The target is a bacterial acyl-CoA thioesterase: MLGGHVMHLVDLCGAIAAMRHARCSVVTASVDQMTFLHPIRIGELVLLKSQVNRVFRTSMEVGVKVWVENLHSGHMRHTSSAYLTFVALDRAGNRVLLHPVVPETDEEKRRFSEAAERRAYRLAFKEKTKTDSGQTA

The starting nanobody, numbered sequentially along its chain: EVQLVESGGGVVQPGGSLRLSCAASGSISIERLNAWYRQAPGKQRELVALILASDRIESADSVKGRFTISRVNAKDTVYLQMNSLRPEDTALYYCYMVNYPGQDPGQYWGQGTLVTVSS

The two are predicted to dock like this:
């Protein structure tokens, strides 16, 4: 299976989780880089699991884990994780304020904290690559 | 909200050392990212080093092994230890923070402290 096909499935899987949370249309605003630890072979089952990690106001981070199962042995291996940012939009295309995720388990709390860290890193990276054009107007 | 004040800049010979400090005041979240940026005359502002809420550190390739970012949470202070300084390190150094007191991050900059490395 080509990596581009998996990325499309990852985006779709993430968008479903985002839409279930938002109950409105969503668009993908960003996808963090992902690396496949192992190749995916023809005939293997690809399993995608997604969850909303954190809401920021009109956007949310969704994590998607990619698993591969060998259908003969039943062995499953985690091959990649992806983190996507989705923006919620109403029918007029305006951003929609979202209710927050309230983490309860230790794992949900960890994902919640790490999502903020990833967002802070994305903001810092934008400052790294930003030109002086931002000072005009 | 949050104010950042840098100190420790100055003039130093090549091969010398300086330690920059950044004191933060206001409502500071444990979910914060701290960083140092620099801007040399006529150049774009560039990231020097950052420290994440998890204490994971990243540094620009040009300063790896020479500059170390650190943070003392009890004092809300971030440091940049600068060793083996080169003339190319001459720049205005800025403290930067992404602070998460709630759902929305705030981005904050200090006014900068000048470091000059010359013979």
């Amino acid at each position: 299976m080509l990596g581009g096909h998996v990325m499309h499935l990852v985006d779709l899987c993430g968008a479903i989780a985002a839409m279930r949370h938002a109950r409105c249309s969503v668009v993908t605003a960003s996808v963090d880089q992902m690396t496949f630890l192992h190749p995916i072979r023809i005939g293997e089952l690809v399993l995608l699991k997604s969850q909303v990690n954190r809401v920021f106001r009109t956007s949310m981070e969704v994590g998607v884990k990619v698993w591969v199962e060998n259908l003969h042995s039943g062995h499953m291996r985690h091959t990649s994780s992806a983190y996507l940012t989705f923006v919620a939009l109403d029918r007029a295309g305006n951003r929609v304020l979202l209710h927050p995720v309230v983490p309860e388990t230790d794992e949900e709390k960890r994902r919640f904290s790490e999502a903020a860290e990833r967002r802070a890193y994305r903001l810092a990276f934008k400052e790294k690559t930003k030109t002086d054009s931002g000072q005009t107007a | 909200e949050v104010q950042l004040v840098e100190s420790g800049g100055g003039v130093v010979q090549p091969g010398g050392s300086l330690r920059l400090s950044c004191a933060a005041s206001g409502s500071i979240s444990i979910e914060r990212l701290n960083a140092w940026y620099r801007q040399a005359p006529g150049k774009q502002r560039e990231l020097v080093a950052l420290i994440l809420a998890s204490d994971r550190i990243e540094s620009a390739d040009s300063v790896k092994g020479r500059f170390t970012i650190s943070r003392v949470n009890a004092k809300d202070t971030v440091y940049l230890q600068m060793n083996s300084l080169r003339p190319e390190d001459t720049a205005l150094y800025y403290c930067y923070m992404v602070n998460y007191p709630g759902q929305d991050p705030g981005q904050y900059w200090g006014q900068g402290t000048l470091v000059t490395v010359s013979s």

All structures and outcomes described here are computed predictions, not measurements.

## Design 1: E58Y/Y96Q/G102R

In the starting nanobody, the first reference, CDR2's Glu58 hydrogen-bonds to and packs against target Tyr121. In CDR3, Tyr96 rests on target Ala124 and Glu127, while Gly102 grazes target Arg54. The triple mutation counts as a heavy loser for predicted binding and is dropped. No reliable pose emerges. Lost contacts or repulsion between the new arginine and target Arg54 could be responsible.

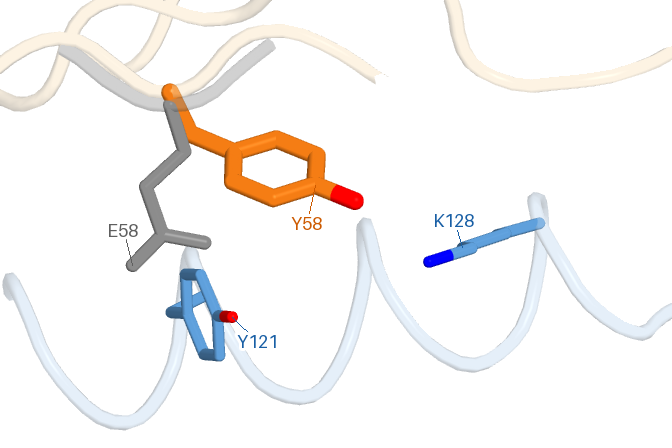
E58Y near target Tyr121 and Lys128, laid onto the earlier pose, with the old side chain gray, the new one orange and target residues blue. In every panel, a dashed line is a polar contact in that particular model; the text counts only contacts that most of the models share.

## Design 2: L33V/S54T/V98T

CDR1's Leu33 covers target Ala120 and Ala124, CDR2's Ser54 hydrogen-bonds to target Glu117, and CDR3's Val98 lies against target Ala120 and Leu123. Predicted affinity after these mutations stands far below that of the reference, which is retained. The binding mode is uncertain, but shortening one side chain and making another polar plausibly weakens the hydrophobic cover over this helix.

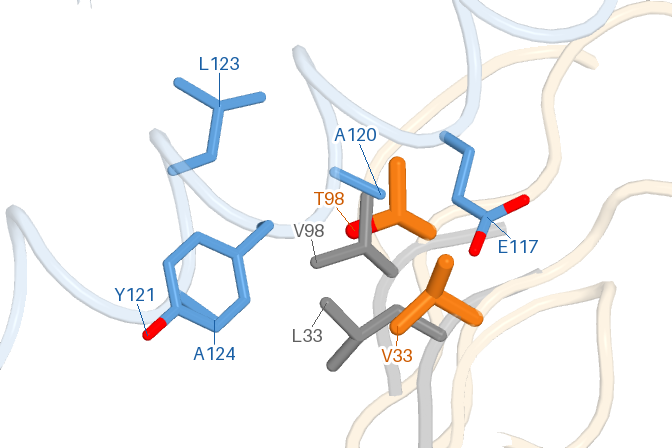
L33V and V98T with target Ala120, Leu123 and Ala124.

## Design 3: E31D/P105V

CDR1's Glu31 forms a salt bridge with target Arg54, and CDR3's Pro105 touches target Leu123. Together, the mutations raise predicted affinity, and this design becomes the reference.

Asp31 keeps the bridge and adds packing on target Ala116, while Val105 still meets Leu123. Binder Tyr100 gains hydrogen bonds to the target backbone at Ala116 and Ala120, and binder Gln103 reaches target Pro100. Either the shorter acid or the removal of proline's constraint may let the loops settle closer.

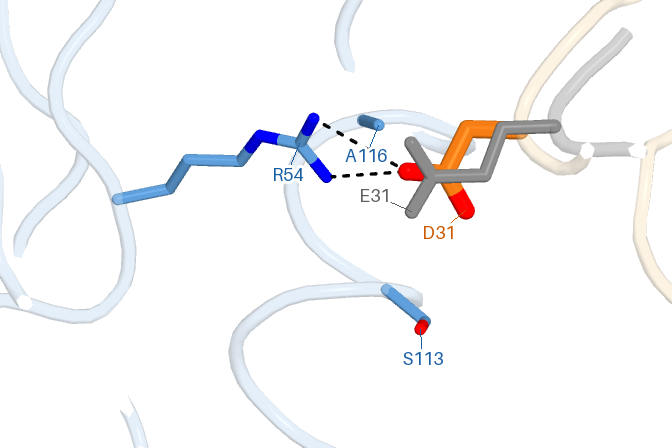
E31D with target Arg54, Ser113 and Ala116.

## Design 4: L52Y

CDR2's Leu52 nestles against target Glu117 and Tyr121. In the modelled complex, the L52Y variant binds far less favorably than the reference, so leucine stays. No dependable pose is found, possibly because a rigid aromatic ring cannot fit the space that leucine fills.

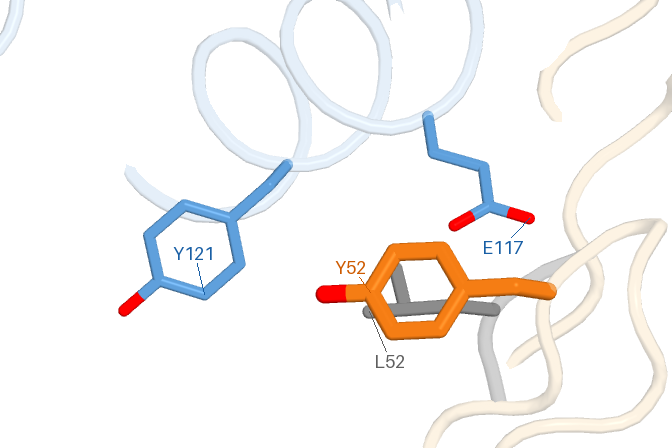
L52Y with target Glu117 and Tyr121.

## Design 5: L50V/E58G

CDR2's Leu50 and Glu58 both contact target Tyr121, the glutamate also supplying a hydrogen bond. As a result of L50V/E58G, predicted affinity falls sharply, and the pair is discarded. The model cannot place the binder with confidence. Trimming both side chains probably leaves the target's ring poorly supported.

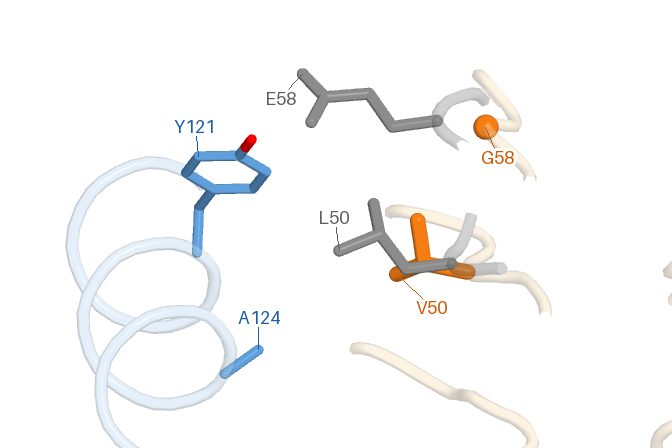
L50V and E58G with target Tyr121 and Ala124.

## Design 6: D31H

Binder Asp31 pairs with target Arg54 and touches target Ala116. For the binder carrying D31H, predicted association is disfavored relative to the reference, so aspartate stays.

His31 finds no lasting contact. Binder Tyr100 loses its backbone hydrogen bonds and its packing on target Phe56, although binder Gly102 gains a bond to Arg54. A mostly neutral histidine cannot replace the salt bridge, which may also help position CDR3.

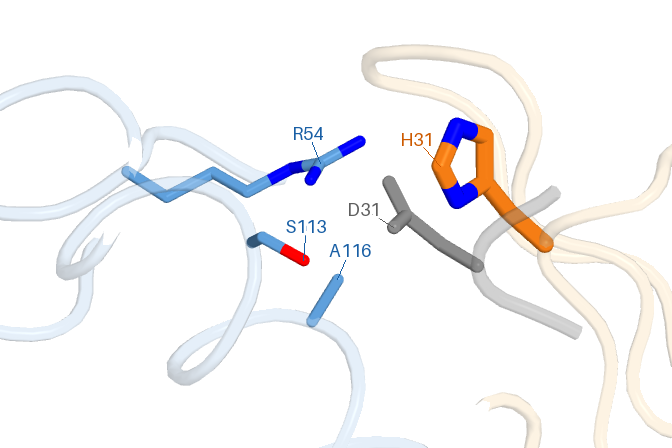
D31H with target Arg54, Ser113 and Ala116.

## Design 7: Q103R

CDR3's Gln103 lies against target Arg57 and Pro100. Q103R counts as a winner for predicted binding and becomes the reference.

Arg103 packs on target Phe56 and Pro100 and hydrogen-bonds to the backbone of target Leu98, while binder Val105 picks up target Arg119. The advantage may lie in arginine's reach, which here combines packing with a polar contact.

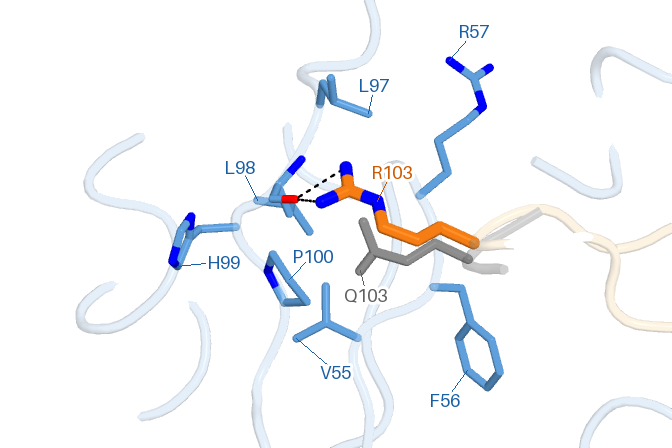
Q103R with target Phe56, Arg57, Leu98 and Pro100.

## Design 8: S54G

Binder Ser54 holds target Glu117 through both side-chain and backbone hydrogen bonds. Predicted affinity after S54G stands far below that of the reference, and serine is kept. No trustworthy pose results. Glycine removes the hydroxyl and adds flexibility, so serine probably serves both the bond and the shape of CDR2.

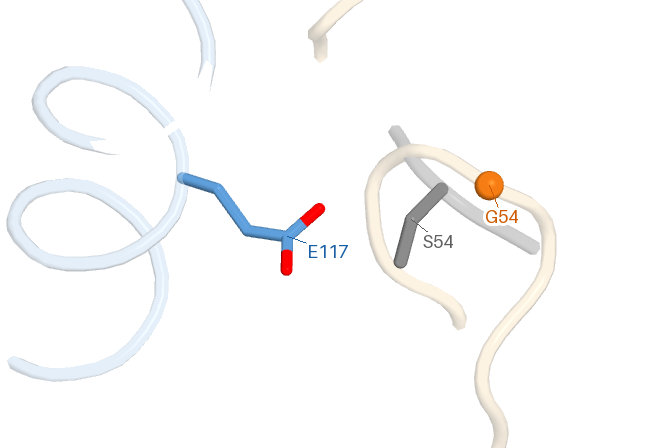
S54G near target Glu117, laid onto the earlier pose.

## Design 9: D31E/Y100I/V105P

Binder Asp31 contacts target Arg54 and Ala116, and binder Val105 contacts target Arg119 and Leu123. CDR3's Tyr100 packs on target Phe56 and Ala116 and bonds to the helix backbone. Together, the mutations lower predicted affinity, and the reference stands.

Glu31 and Pro105 keep the same partners. Ile100 packs on target Ala116, Arg119 and Ala120 but lacks tyrosine's hydrogen bonds and Phe56 contact, and new bonds from binder Gln44 and Gly102 apparently do not compensate. Because Design 3 is also undone, isoleucine cannot be singled out.

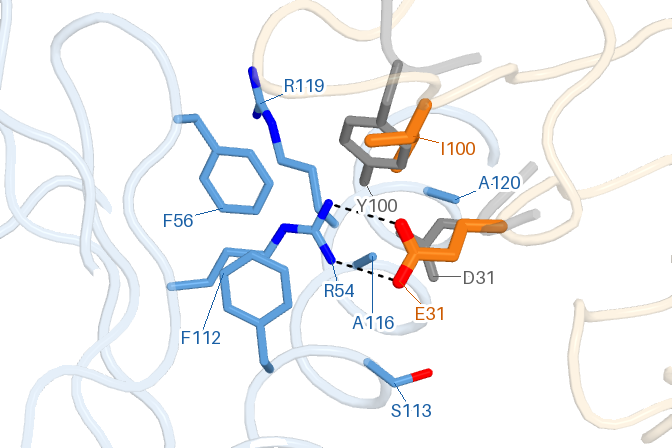
Y100I and D31E with target Arg54, Phe56, Ala116, Arg119 and Ala120.

## Design 10: A53Y/R103F

CDR2's Ala53 only brushes target Glu117, while binder Arg103 engages target Phe56, Leu98 and Pro100. In the modelled complex, this variant binds much less favorably than the reference and is set aside. Its pose is unresolved. Tyrosine may crowd CDR2, or phenylalanine may fit poorly against the target's loop.

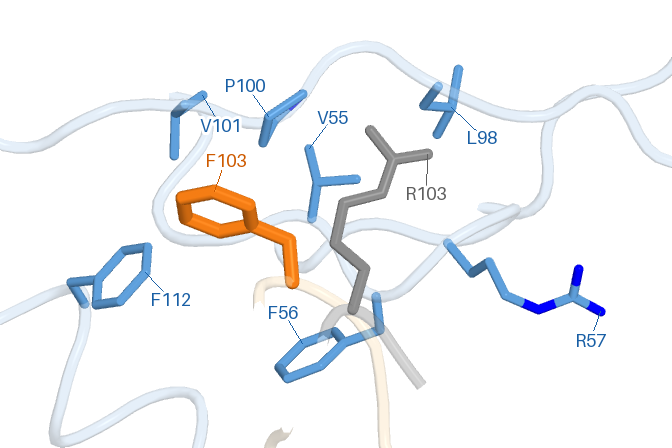
R103F with target Phe56, Leu98 and Pro100.

## Design 11: D55G/Y100I/R103Q

CDR2's Asp55 has no persistent target contact. Binder Tyr100 and Arg103 share target Phe56 and bond to the backbone of the target's helix and loop, respectively. As a result of the three mutations, predicted affinity increases, making this the reference.

Ile100 packs on target Phe56, Ala116, Arg119 and Ala120, and its backbone, like that of binder Gly102, bonds to target Arg54. Gln103 touches target Val55 and Pro100 and pairs backbone to backbone with target Arg57. Binder Val105 shifts from target Leu123 to Phe56, while Gly55 makes no contact. CDR3 seems to sit better along the target's strand, but no single mutation can take the credit.

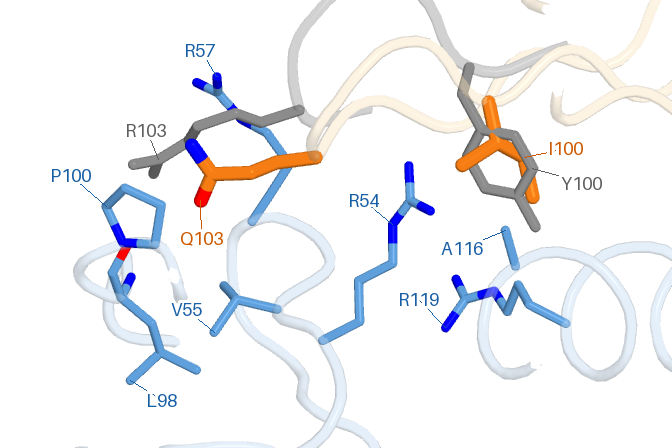
R103Q and Y100I with target Arg54, Val55, Arg57, Pro100 and Ala116.

## Design 12: D31Q/G102D

Binder Asp31 and Gly102 both hold target Arg54, by a salt bridge and a backbone bond. For the binder carrying D31Q/G102D, predicted association is weaker than for the reference, which is retained.

Gln31 keeps target Ala116 but trades the bridge for a hydrogen bond to target Ser113. Asp102 makes only the backbone bond, and binder Ile100 loses its own bond to Arg54. Moving the negative charge into CDR3 apparently does not replace the original ion pair.

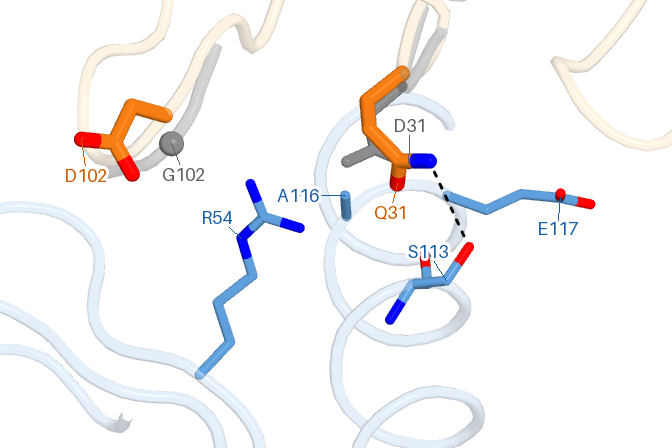
D31Q and G102D with target Arg54, Ser113 and Ala116.

## Design 13: I100F/Q107E

Binder Ile100 sits between target Phe56 and the helix, and CDR3's Gln107 touches target Leu123. I100F/Q107E counts as neutral for predicted binding and is not carried forward.

Phe100 keeps the same packing partners, but the backbone bonds from binder positions 100 and 102 to target Arg54 disappear. Glu107 still touches Leu123, close to the like-charged target Glu127. Preserved packing, plus new packing of binder Asp104 on target Arg57, may offset these costs.

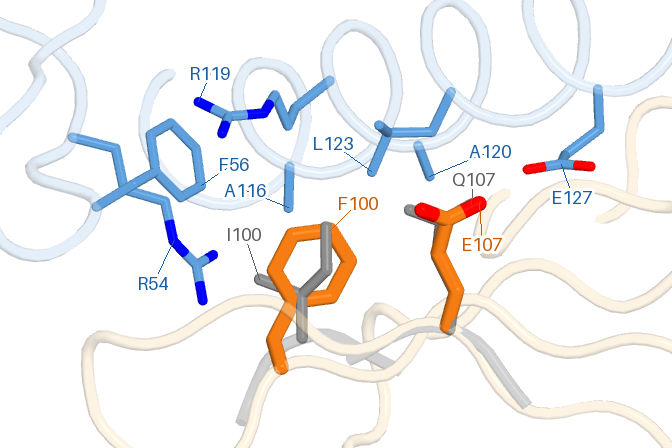
I100F and Q107E with target Arg54, Phe56, Leu123 and Glu127.

## Design 14: L33P/L52S/I100V

Binder Leu33, Leu52 and Ile100 together cover the target helix from Ala116 to Ala124. Predicted affinity after these mutations stands far below that of the reference, and all three are dropped.

The nanobody shifts, bringing Pro33 and Val100 onto target Ala29 and breaking the salt bridge of binder Asp31. Shrinking three hydrophobic side chains probably leaves too little to hold the original site.

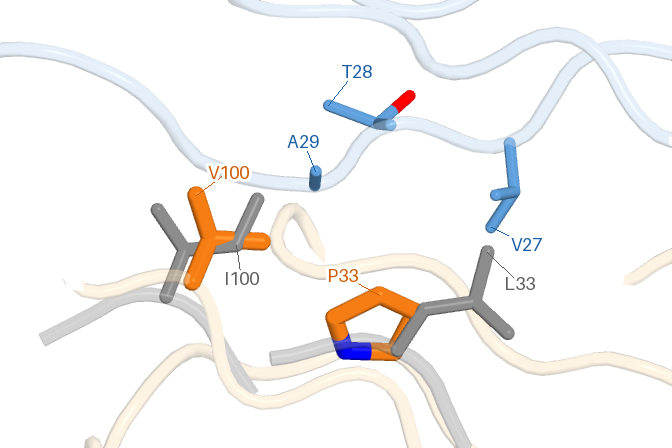
I100V and L33P near target Val27, Thr28 and Ala29, with the old binder laid onto the new pose.

## Design 15: R32K/A53S/P101L

CDR1's Arg32 has no stable target partner, while binder Ala53 and Pro101 skim target Glu117 and Arg54, respectively. Together, the mutations lower predicted affinity and are not kept.

Ser53 gains a hydrogen bond to Glu117, and binder Gln103 adds contacts with target Phe56 and Arg57. Lys32 and Leu101 make no steady contact, and binder Ile100 loses its bond to Arg54. The contacts alone do not explain the decline, though proline may help shape CDR3.

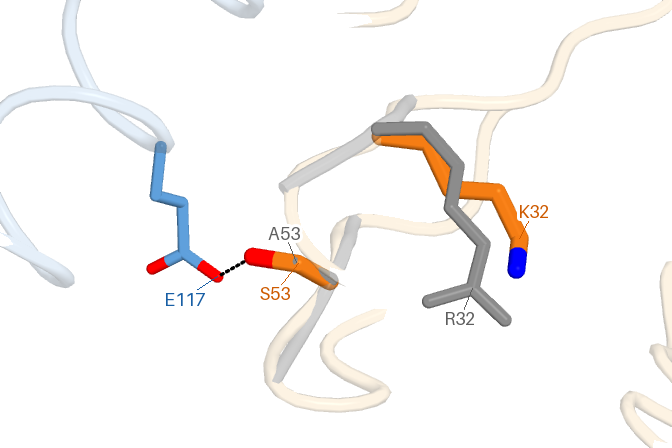
A53S and R32K with target Glu117.

## Design 16: L50W

Binder Leu50 packs against target Tyr121. In the modelled complex, the L50W variant binds far less favorably than the reference, so leucine stays. The nanobody adopts another pose, with Trp50 on target Val27, suggesting that the indole is too large for the space beside Tyr121.

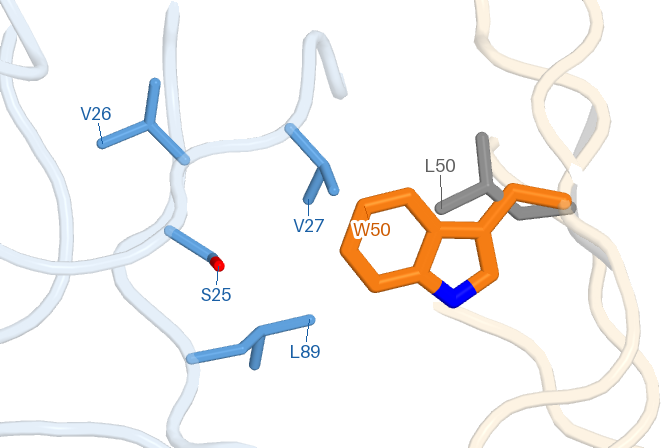
L50W near target Val27, with the old binder laid onto the new pose.

## Design 17: Q103I

Binder Gln103 touches target Val55 and Pro100 and pairs with the backbone of target Arg57. After Q103I, predicted affinity holds, and the reference is unchanged.

Ile103 preserves these contacts and also packs on Arg57, while binder Leu47 loses target Lys128. Glutamine's amide seems dispensable here, since isoleucine supports the same backbone bond.

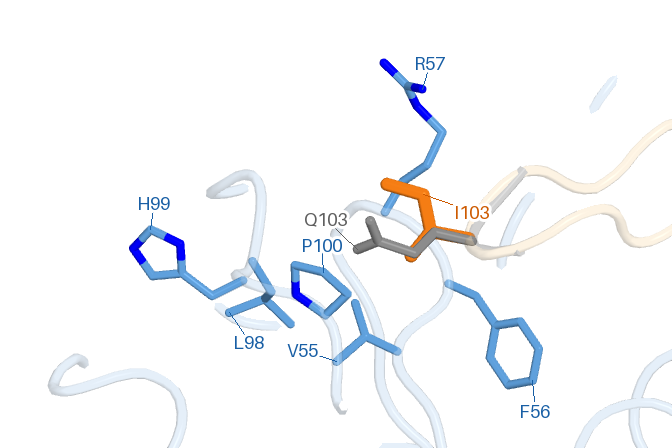
Q103I with target Val55, Arg57 and Pro100.

## Design 18: L33V/R56M

Binder Leu33 spans target Ala120 and Ala124, and CDR2's Arg56 makes only fleeting contact with target Tyr121. For the binder carrying L33V/R56M, predicted association is strongly disfavored relative to the reference, and both mutations are dropped.

Val33 reaches only Ala120, and Met56 has no steady partner. Leucine's length probably matters, as Designs 2 and 14 also suggest, although it is never mutated alone.

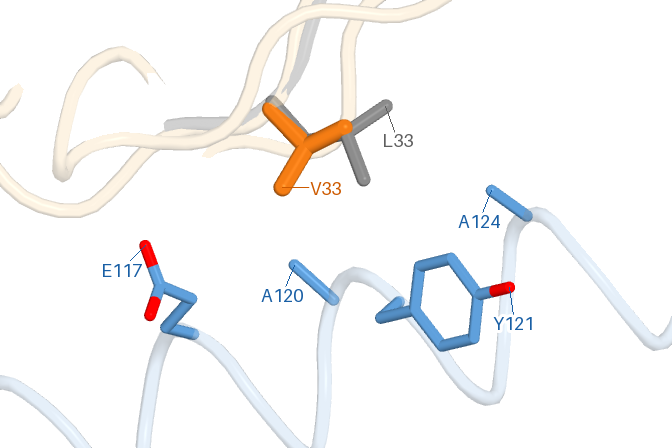
L33V with target Ala120 and Ala124.

## What the target favors

The best design is Design 11, which carries E31D/D55G/Y100I/P105V and is predicted to bind far better than the start: EVQLVESGGGVVQPGGSLRLSCAASGSISIDRLNAWYRQAPGKQRELVALILASGRIESADSVKGRFTISRVNAKDTVYLQMNSLRPEDTALYYCYMVNIPGQDVGQYWGQGTLVTVSS

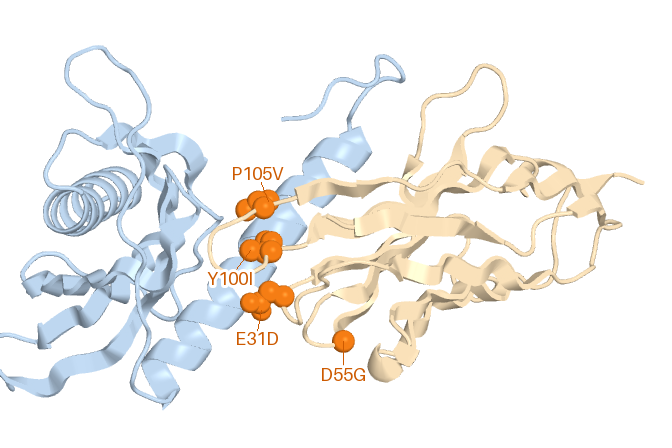
The final complex, with the target pale blue, the binder pale orange and side chains that differ from the start as orange spheres.

The predictions favor close hydrophobic cover of the target helix by binder Leu33, Leu50, Leu52 and Val98, with Ser54 bonded to target Glu117 and Glu58 to target Tyr121. Binder Tyr37, Tyr96 and Trp109 extend the interface to target Glu127. Target Arg54 favors an acid at binder position 31, and target Arg57 pairs with binder Asp104.

In CDR3, the predictions favor a sizeable hydrophobic residue at position 100, valine at 105 alongside Asp31, and backbone bonds to target Arg54 and Arg57. Position 103 accepts glutamine, arginine or isoleucine, depending on its neighbors. The changes to avoid are aromatic bulk at binder positions 50 and 52, shorter side chains over the helix, glycine at 54 and loss of the negative charge at 31.